# Side-chain substitutions in a minibinder against YddM

The target is YddM, a putative HTH-type transcriptional regulator from Gammaproteobacteria: MTMHNPPHPGEFIRVVYLEPFNISARVVAKNLDVSASTFNRVISGKSGISPEMALRLSKALGRSPESWLTMQDHYNLWQAKQNTNLDNVHHMEFVST

The starting design is a 63-residue minibinder: MSFQEKLVKEAREALIKRDPEAMLDILEVAAENRDLVSDKNYKKIFLFALPFYNYEDLKPFQQ

This is the structural model for those sequences.
């Protein structure tokens, strides 16, 4: 399923985990065992979620590592759908001869 | 407090209390009154629901 305008994982983290609980990015970065600079790139949308970051986020914030990666994939797919011309991409039939 | 500000406040409280039924009720009200809720606030309410529901459960509410 392709979401319409899905959130970047960084926005999700800010809106759902930081702002409602008044938790600073610095505190979260410490609990993720990453630099504040690394984490700030993620929550600002400048970096995506690597598999290693997905494992760290899962342990610190919850949700499965797969759910973090899937959120990134939904965002990337939606962006690609806005910017990719498929007019010359053709369905192939795979038939045994 | 405005209608949409009240919805956002209630959705935030539902998130903090871990109350998915309340969260879904609030999202439904926001969707039914979509023209009274800014894009920013609607997206925030939608994001608050994600910890409790997968994307397929929330498909009717996607913008």

The site is a helical stretch of the target from Glu11 to Phe21, together with its N-terminal loop and Arg63. Binder helix 3 supplies Lys43, which pairs with target Glu11, and Leu47, Phe48, Leu50 and Pro51, which cover the surface around target Phe12, Val15 and Val16. Binder helix 1 reaches target Pro20 and Phe21, while helix 4 and the tail lie near the target's N-terminus.

All structures and binding outcomes here are computed predictions, and none comes from an experiment. Each variant is made from, and compared with, the parent sequence, meaning the best binder design so far.

## Lys44Trp

The likely effect of tryptophan in place of Lys44 is that binding gets weaker. The lysine, on helix 3, only grazes target Val15, and the tryptophan variant has no reliably modelled position on the target. So marginal a contact does not explain the loss, though the bulky ring may be hard to fit. Lys44 stays.

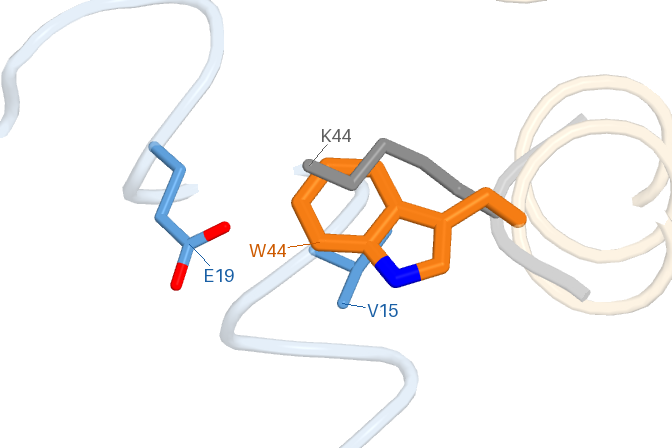
Tryptophan (orange) in place of binder Lys44 (gray), with target Val15 and Glu19 in blue. Each close-up shows one of several predicted models, with close polar atoms joined by dashes; only those that persist from model to model count as bonds in the text.

## Arg12Asn

As for asparagine in place of Arg12, the binder is predicted to bind about as well as before. Both side chains just brush target Pro20 from helix 1, which suggests that arginine's length and charge add little here. The parent sequence is unchanged.

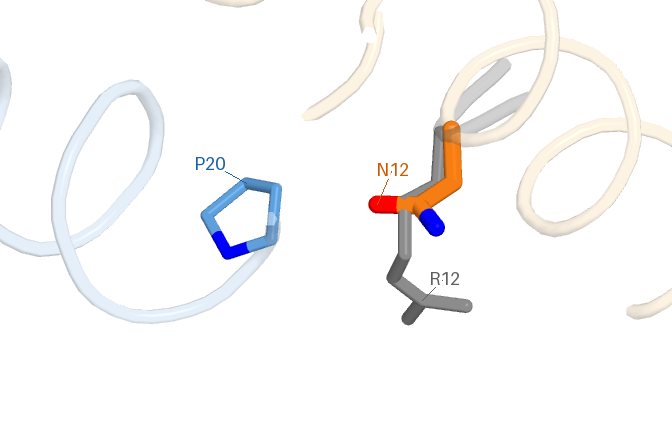
Asparagine in place of binder Arg12, with target Pro20.

## Leu15Tyr, Leu47Trp and Gln63Thr

Tyrosine in place of Leu15, tryptophan in place of Leu47 and threonine in place of Gln63 are together predicted to weaken binding greatly. In the parent, Leu15 rests on target Val16 and Pro20, Leu47 sits in the middle of the site, and Gln63 makes a backbone hydrogen bond to target His4. No convincing complex emerges for the variant. Large rings may crowd spaces that suit leucine, but no single substitution can be blamed, and none is kept.

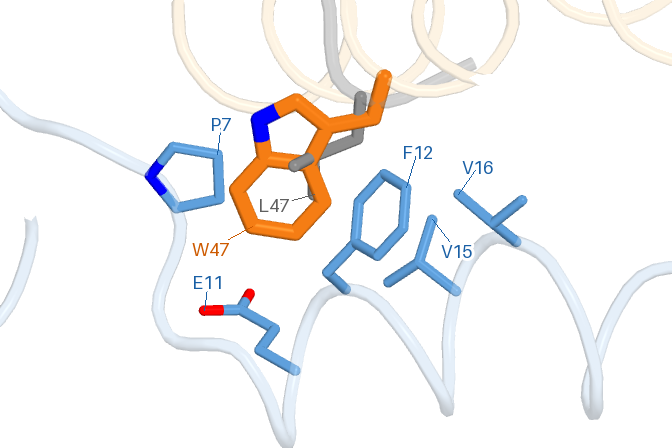
Tryptophan in place of binder Leu47, with target Pro7, Glu11, Phe12, Val15 and Val16.

## Leu47Ala

The binder bearing alanine in place of Leu47 is expected to stick far worse than the parent sequence. Leucine nestles among target Pro7, Glu11, Phe12 and Val15, whereas the alanine variant cannot be placed with confidence. A methyl group probably leaves too much of this hydrophobic surface uncovered. Leu47 stays.

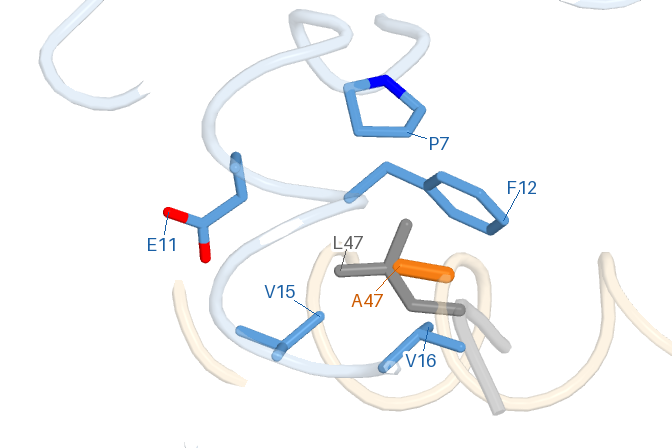
Alanine in place of binder Leu47, with target Pro7, Glu11, Phe12, Val15 and Val16.

## Lys43Phe

For phenylalanine in place of Lys43, the computed result is a loss of binding relative to the parent. Lysine lies against target Pro7 and forms a salt bridge with target Glu11. The variant has no well-defined bound arrangement, plausibly because an uncharged ring cannot partner that carboxylate. The substitution is dropped.

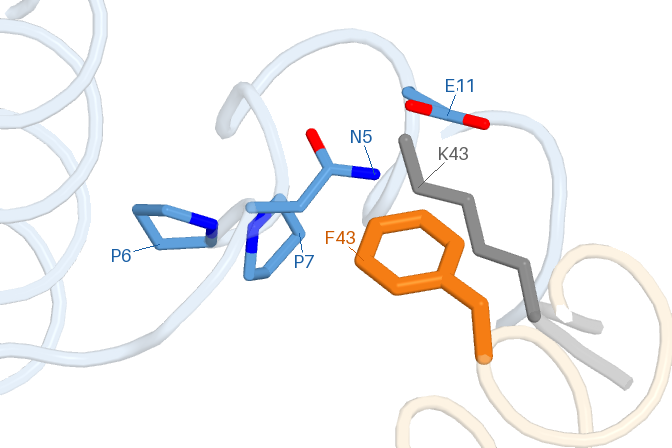
Phenylalanine in place of binder Lys43, with target Asn5, Pro6, Pro7 and Glu11.

## Lys43Arg

Were the binder to take on arginine in place of Lys43, the predicted result would be improved binding. Arginine keeps the salt bridge to target Glu11 and adds a hydrogen bond to the backbone of target Asn5. Its branched guanidinium group can serve both partners, which apparently outweighs losing lysine's packing and the contact of binder Leu47 with target Phe12. This variant becomes the parent sequence.

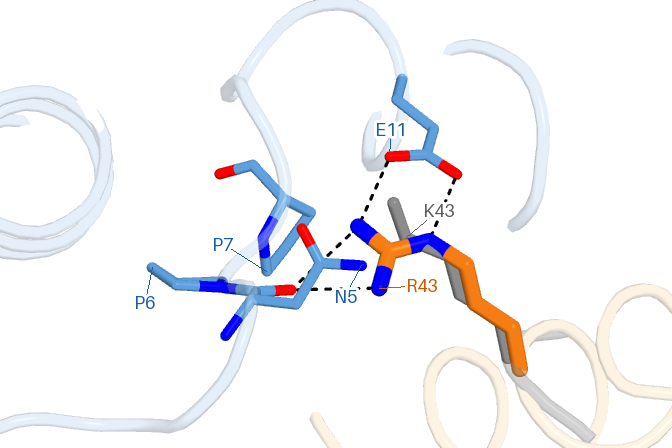
Arginine in place of binder Lys43, with target Asn5, Pro6, Pro7 and Glu11.

## Leu15Lys

The likely effect of lysine in place of Leu15 is much weaker binding. Leucine covers target Val16 and Pro20, and with lysine the model no longer settles on a bound position. Burying a charge against these nonpolar residues is presumably costly. Leu15 stays.

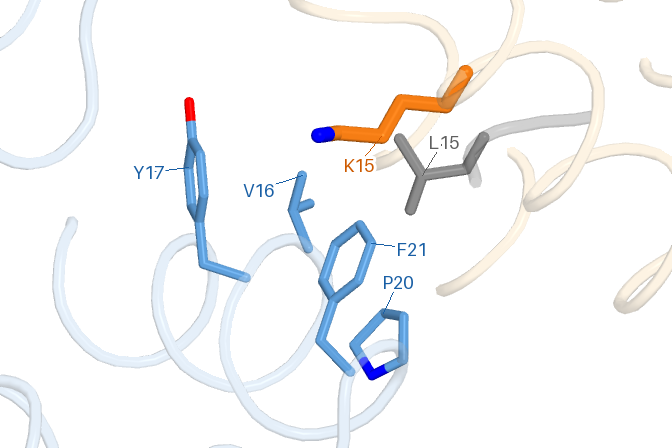
Lysine in place of binder Leu15, with target Val16, Tyr17, Pro20 and Phe21.

## Arg12Lys, Ile16Lys and Phe48Tyr

With lysine in place of Arg12, lysine in place of Ile16 and tyrosine in place of Phe48, the binder ends up with better predicted binding. Lys12 rests on target Pro20, which arginine only brushes. Lys16 preserves isoleucine's contact with target Phe21 and adds a hydrogen bond to the target backbone at Pro20. Tyr48 lies on target Val15 as phenylalanine does, while binder Pro51 loses touch with target Val16.

Lysine's hydrocarbon stem and polar tip may suit this end of the target helix, but the credit belongs to the whole set. All three substitutions enter the parent sequence.

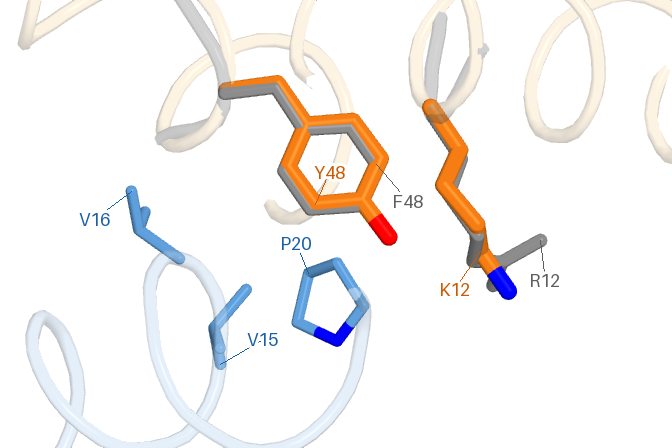
Tyrosine in place of binder Phe48 and lysine in place of Arg12, with target Val15, Val16 and Pro20.

## Leu15Phe, Lys16Val and Gln62Arg

Phenylalanine in place of Leu15, valine in place of Lys16 and arginine in place of Gln62 are predicted to weaken binding sharply. Phe15 keeps target Val16 but trades target Pro20 for Tyr17 and Phe21. Val16 and Arg62 still touch the target, but the hydrogen bonds from these positions to its backbone, at Pro20 and His4, disappear. Binder Tyr48 also shifts off target Val15.

Those losses may outweigh a new hydrogen bond from binder Lys12 to target Pro20, although the causes cannot be separated. The parent stands.

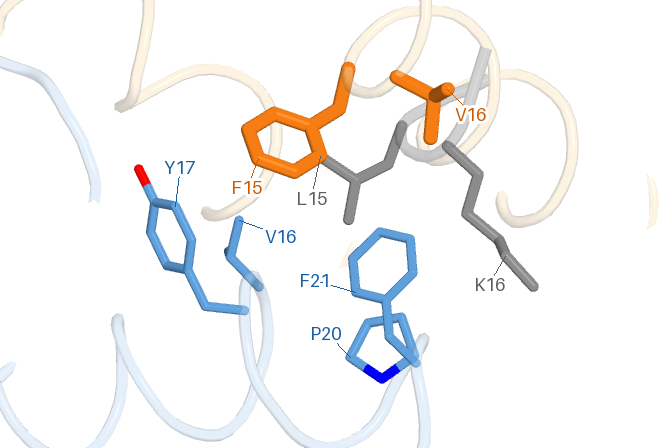
Phenylalanine in place of binder Leu15 and valine in place of Lys16, with target Val16, Tyr17, Pro20 and Phe21.

## Lys44Trp, Phe46Leu and Tyr55Leu

The binder bearing tryptophan in place of Lys44 and leucine in place of both Phe46 and Tyr55 is expected to stick far worse than the parent. Both original aromatic residues contact target Met3, and Tyr55 also meets target His74. The variant yields no dependable complex. Trp44 is unfavorable by itself in the starting design, so the leucines' share of the damage is unclear. None is carried forward.

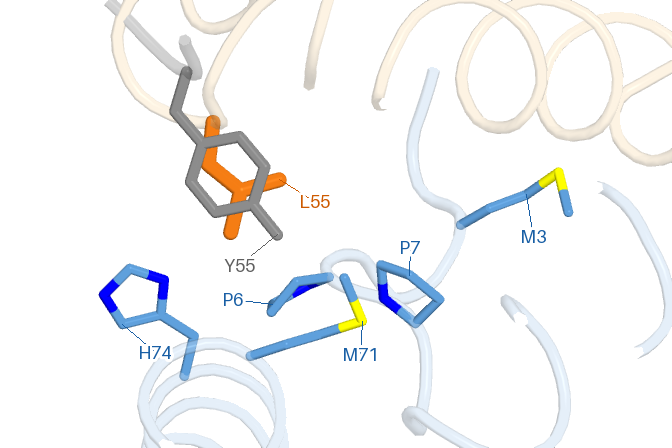
Leucine in place of binder Tyr55, with target Met3, Pro6, Pro7, Met71 and His74.

## Arg43Lys

For lysine in place of Arg43, the computed result is a large loss of binding. Lysine retains the salt bridge to target Glu11 and lies against target Pro7, but lacks the hydrogen bond to target Asn5. Contacts regained by binder Leu50 and Pro51 do not compensate. The reversal suggests that this position needs arginine's hydrogen-bonding geometry as well as its charge, and Arg43 stays.

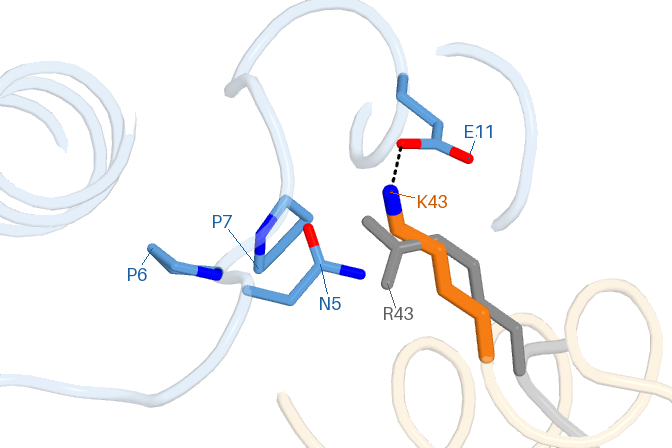
Lysine in place of binder Arg43, with target Asn5, Pro6, Pro7 and Glu11.

## Glu56Phe

Were the binder to take on phenylalanine in place of Glu56, the predicted result would be weaker binding. On helix 4, glutamate touches target Met1, and the ring reaches target Met3 as well. Binder Lys12 and Tyr48 also gain polar contacts with target Glu19. These added contacts leave the loss unexplained, and Glu56 is retained.

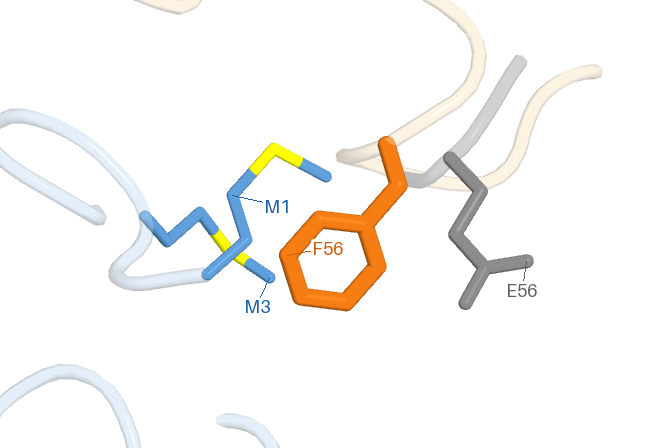
Phenylalanine in place of binder Glu56, with target Met1 and Met3.

## Lys9Ala, Lys12Arg and Lys59Glu

With alanine in place of Lys9, arginine in place of Lys12 and glutamate in place of Lys59, modelled binding gets neither stronger nor weaker. Position 9 has no lasting target contact either way, Arg12 rests on target Pro20 as lysine does, and position 59 gives up only a glancing touch on target Met1. Little changes at the interface, and the parent is kept.

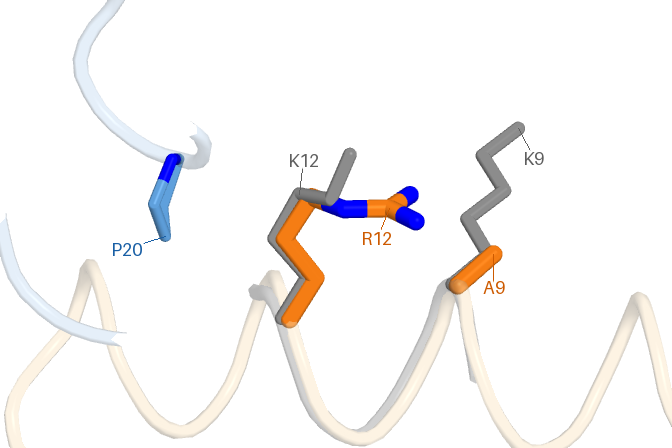
Arginine in place of binder Lys12 and alanine in place of Lys9, with target Pro20.

## Lys59Tyr

As for tyrosine in place of Lys59, predicted binding ends up about the same. The ring settles against target Met1, which lysine hardly reaches. In the binder's tail, Gln62 gains packing against target His4 while Gln63 loses its backbone hydrogen bond there. These changes may cancel or simply matter little. Lys59 stays.

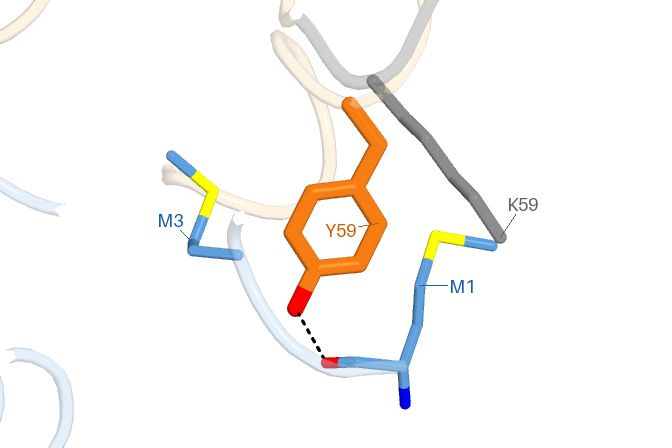
Tyrosine in place of binder Lys59, with target Met1 and Met3.

## Asp35Glu, Tyr48Trp and Lys59Glu

Glutamate in place of Asp35, tryptophan in place of Tyr48 and glutamate in place of Lys59 are predicted to leave binding essentially unchanged. Neither glutamate holds a contact with the target. Trp48 extends tyrosine's coverage from target Val15 to Val16 and Pro20, and hydrogen-bonds to the target backbone at Val15. Binder Leu15 meanwhile loses target Val16, so the larger ring may partly just take over its neighbor's surface. The set is not adopted.

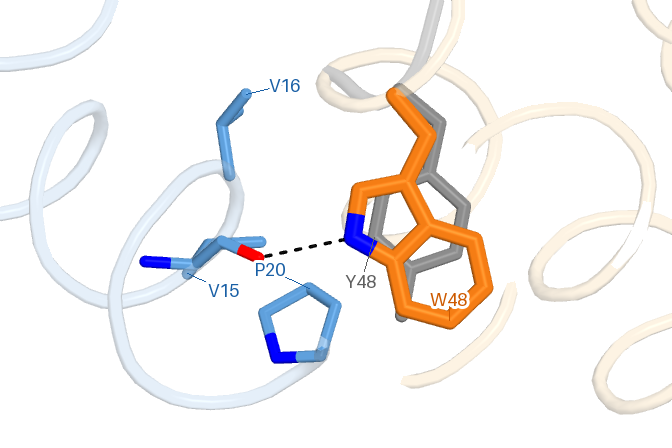
Tryptophan in place of binder Tyr48, with target Val15, Val16 and Pro20.

## Tyr48Phe, Glu56Asp and Gln62Asn

The binder bearing phenylalanine in place of Tyr48, aspartate in place of Glu56 and asparagine in place of Gln62 is expected to stick less well than the parent. Phe48 keeps target Val15 and adds target Pro20, the shorter Asp56 nearly lets go of target Met1, and Asn62 preserves the hydrogen bond to target His4. The contacts point to no clear culprit, and the parent is unchanged.

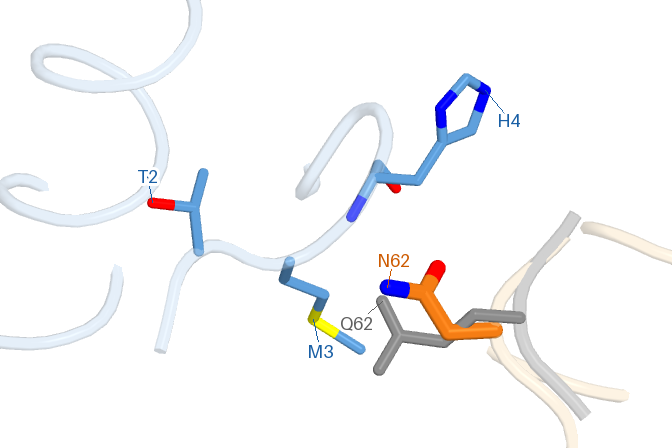
Asparagine in place of binder Gln62, with target Thr2, Met3 and His4.

## Pro51Glu

For glutamate in place of Pro51, the computed result is a large gain in binding over the parent. Proline, on helix 3, touches only target Phe12. Glutamate instead lies along target Val16 and Tyr17, hydrogen-bonds to that tyrosine, and makes both a salt bridge and a backbone hydrogen bond with target Arg63. Elsewhere, binder Tyr48 gains target Pro20 and binder Tyr55 leaves target His74.

The carboxylate appears to satisfy polar groups that proline cannot, and removing proline may also relax the helix. This variant becomes the parent sequence.

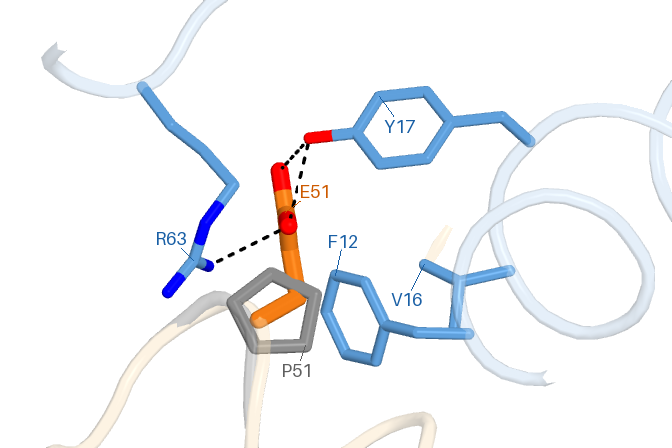
Glutamate in place of binder Pro51, with target Phe12, Val16, Tyr17 and Arg63.

## Glu51Met

Were the binder to take on methionine in place of Glu51, the predicted result would be weaker binding. Methionine retains the packing against target Val16 and Tyr17 but loses the polar links to target Tyr17 and Arg63. That suggests glutamate's charge and hydrogen bonds contribute beyond filling the space. Glu51 stays.

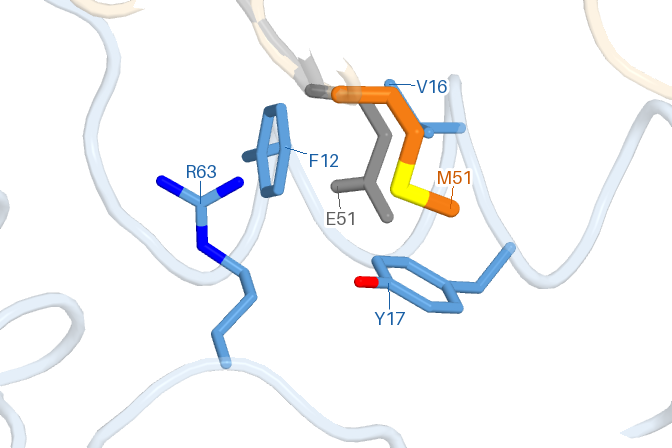
Methionine in place of binder Glu51, with target Phe12, Val16, Tyr17 and Arg63.

## The resulting design and what YddM wants

The best design has lysine in place of both Arg12 and Ile16, arginine in place of Lys43, tyrosine in place of Phe48 and glutamate in place of Pro51. It is predicted to bind far better than the starting design, with a confidently modelled interface.

Its sequence is: MSFQEKLVKEAKEALKKRDPEAMLDILEVAAENRDLVSDKNYRKIFLYALEFYNYEDLKPFQQ

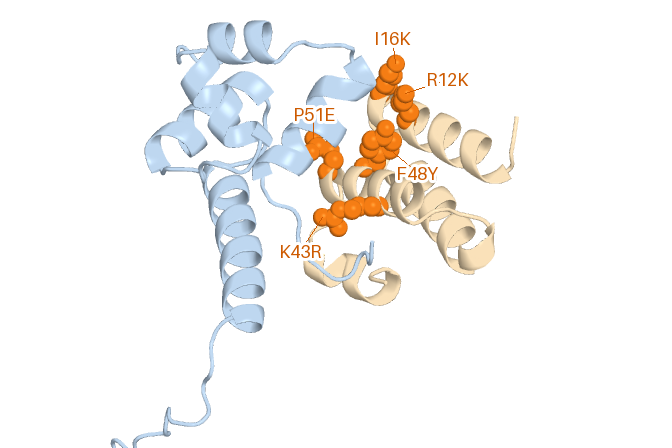
The final complex, with the target pale blue, the binder pale orange and side chains that differ from the start as orange spheres.

The predictions favor a hydrophobic center flanked by well-matched charges. Binder positions 15 and 47 do best with leucine, covering target Pro7, Val15, Val16 and Pro20. Position 43 prefers arginine, which reaches both target Glu11 and the target backbone at Asn5. Position 51 prefers glutamate, facing target Tyr17 and Arg63.

Binder Lys12, Lys16 and Tyr48 are favored as a group, although arginine at 12 and tryptophan at 48 appear tolerated. Binder positions 9, 35 and 59 seem to matter little.

The predictions argue against shrinking Leu47 to alanine, putting lysine at 15, giving up the charge at 43 or 51, and introducing tryptophan at 44 or phenylalanine at 56. Aromatic rings at 15 and 47 also look risky, though that evidence comes only from combined substitutions. Extra packing against the target's extreme N-terminus brings no predicted benefit.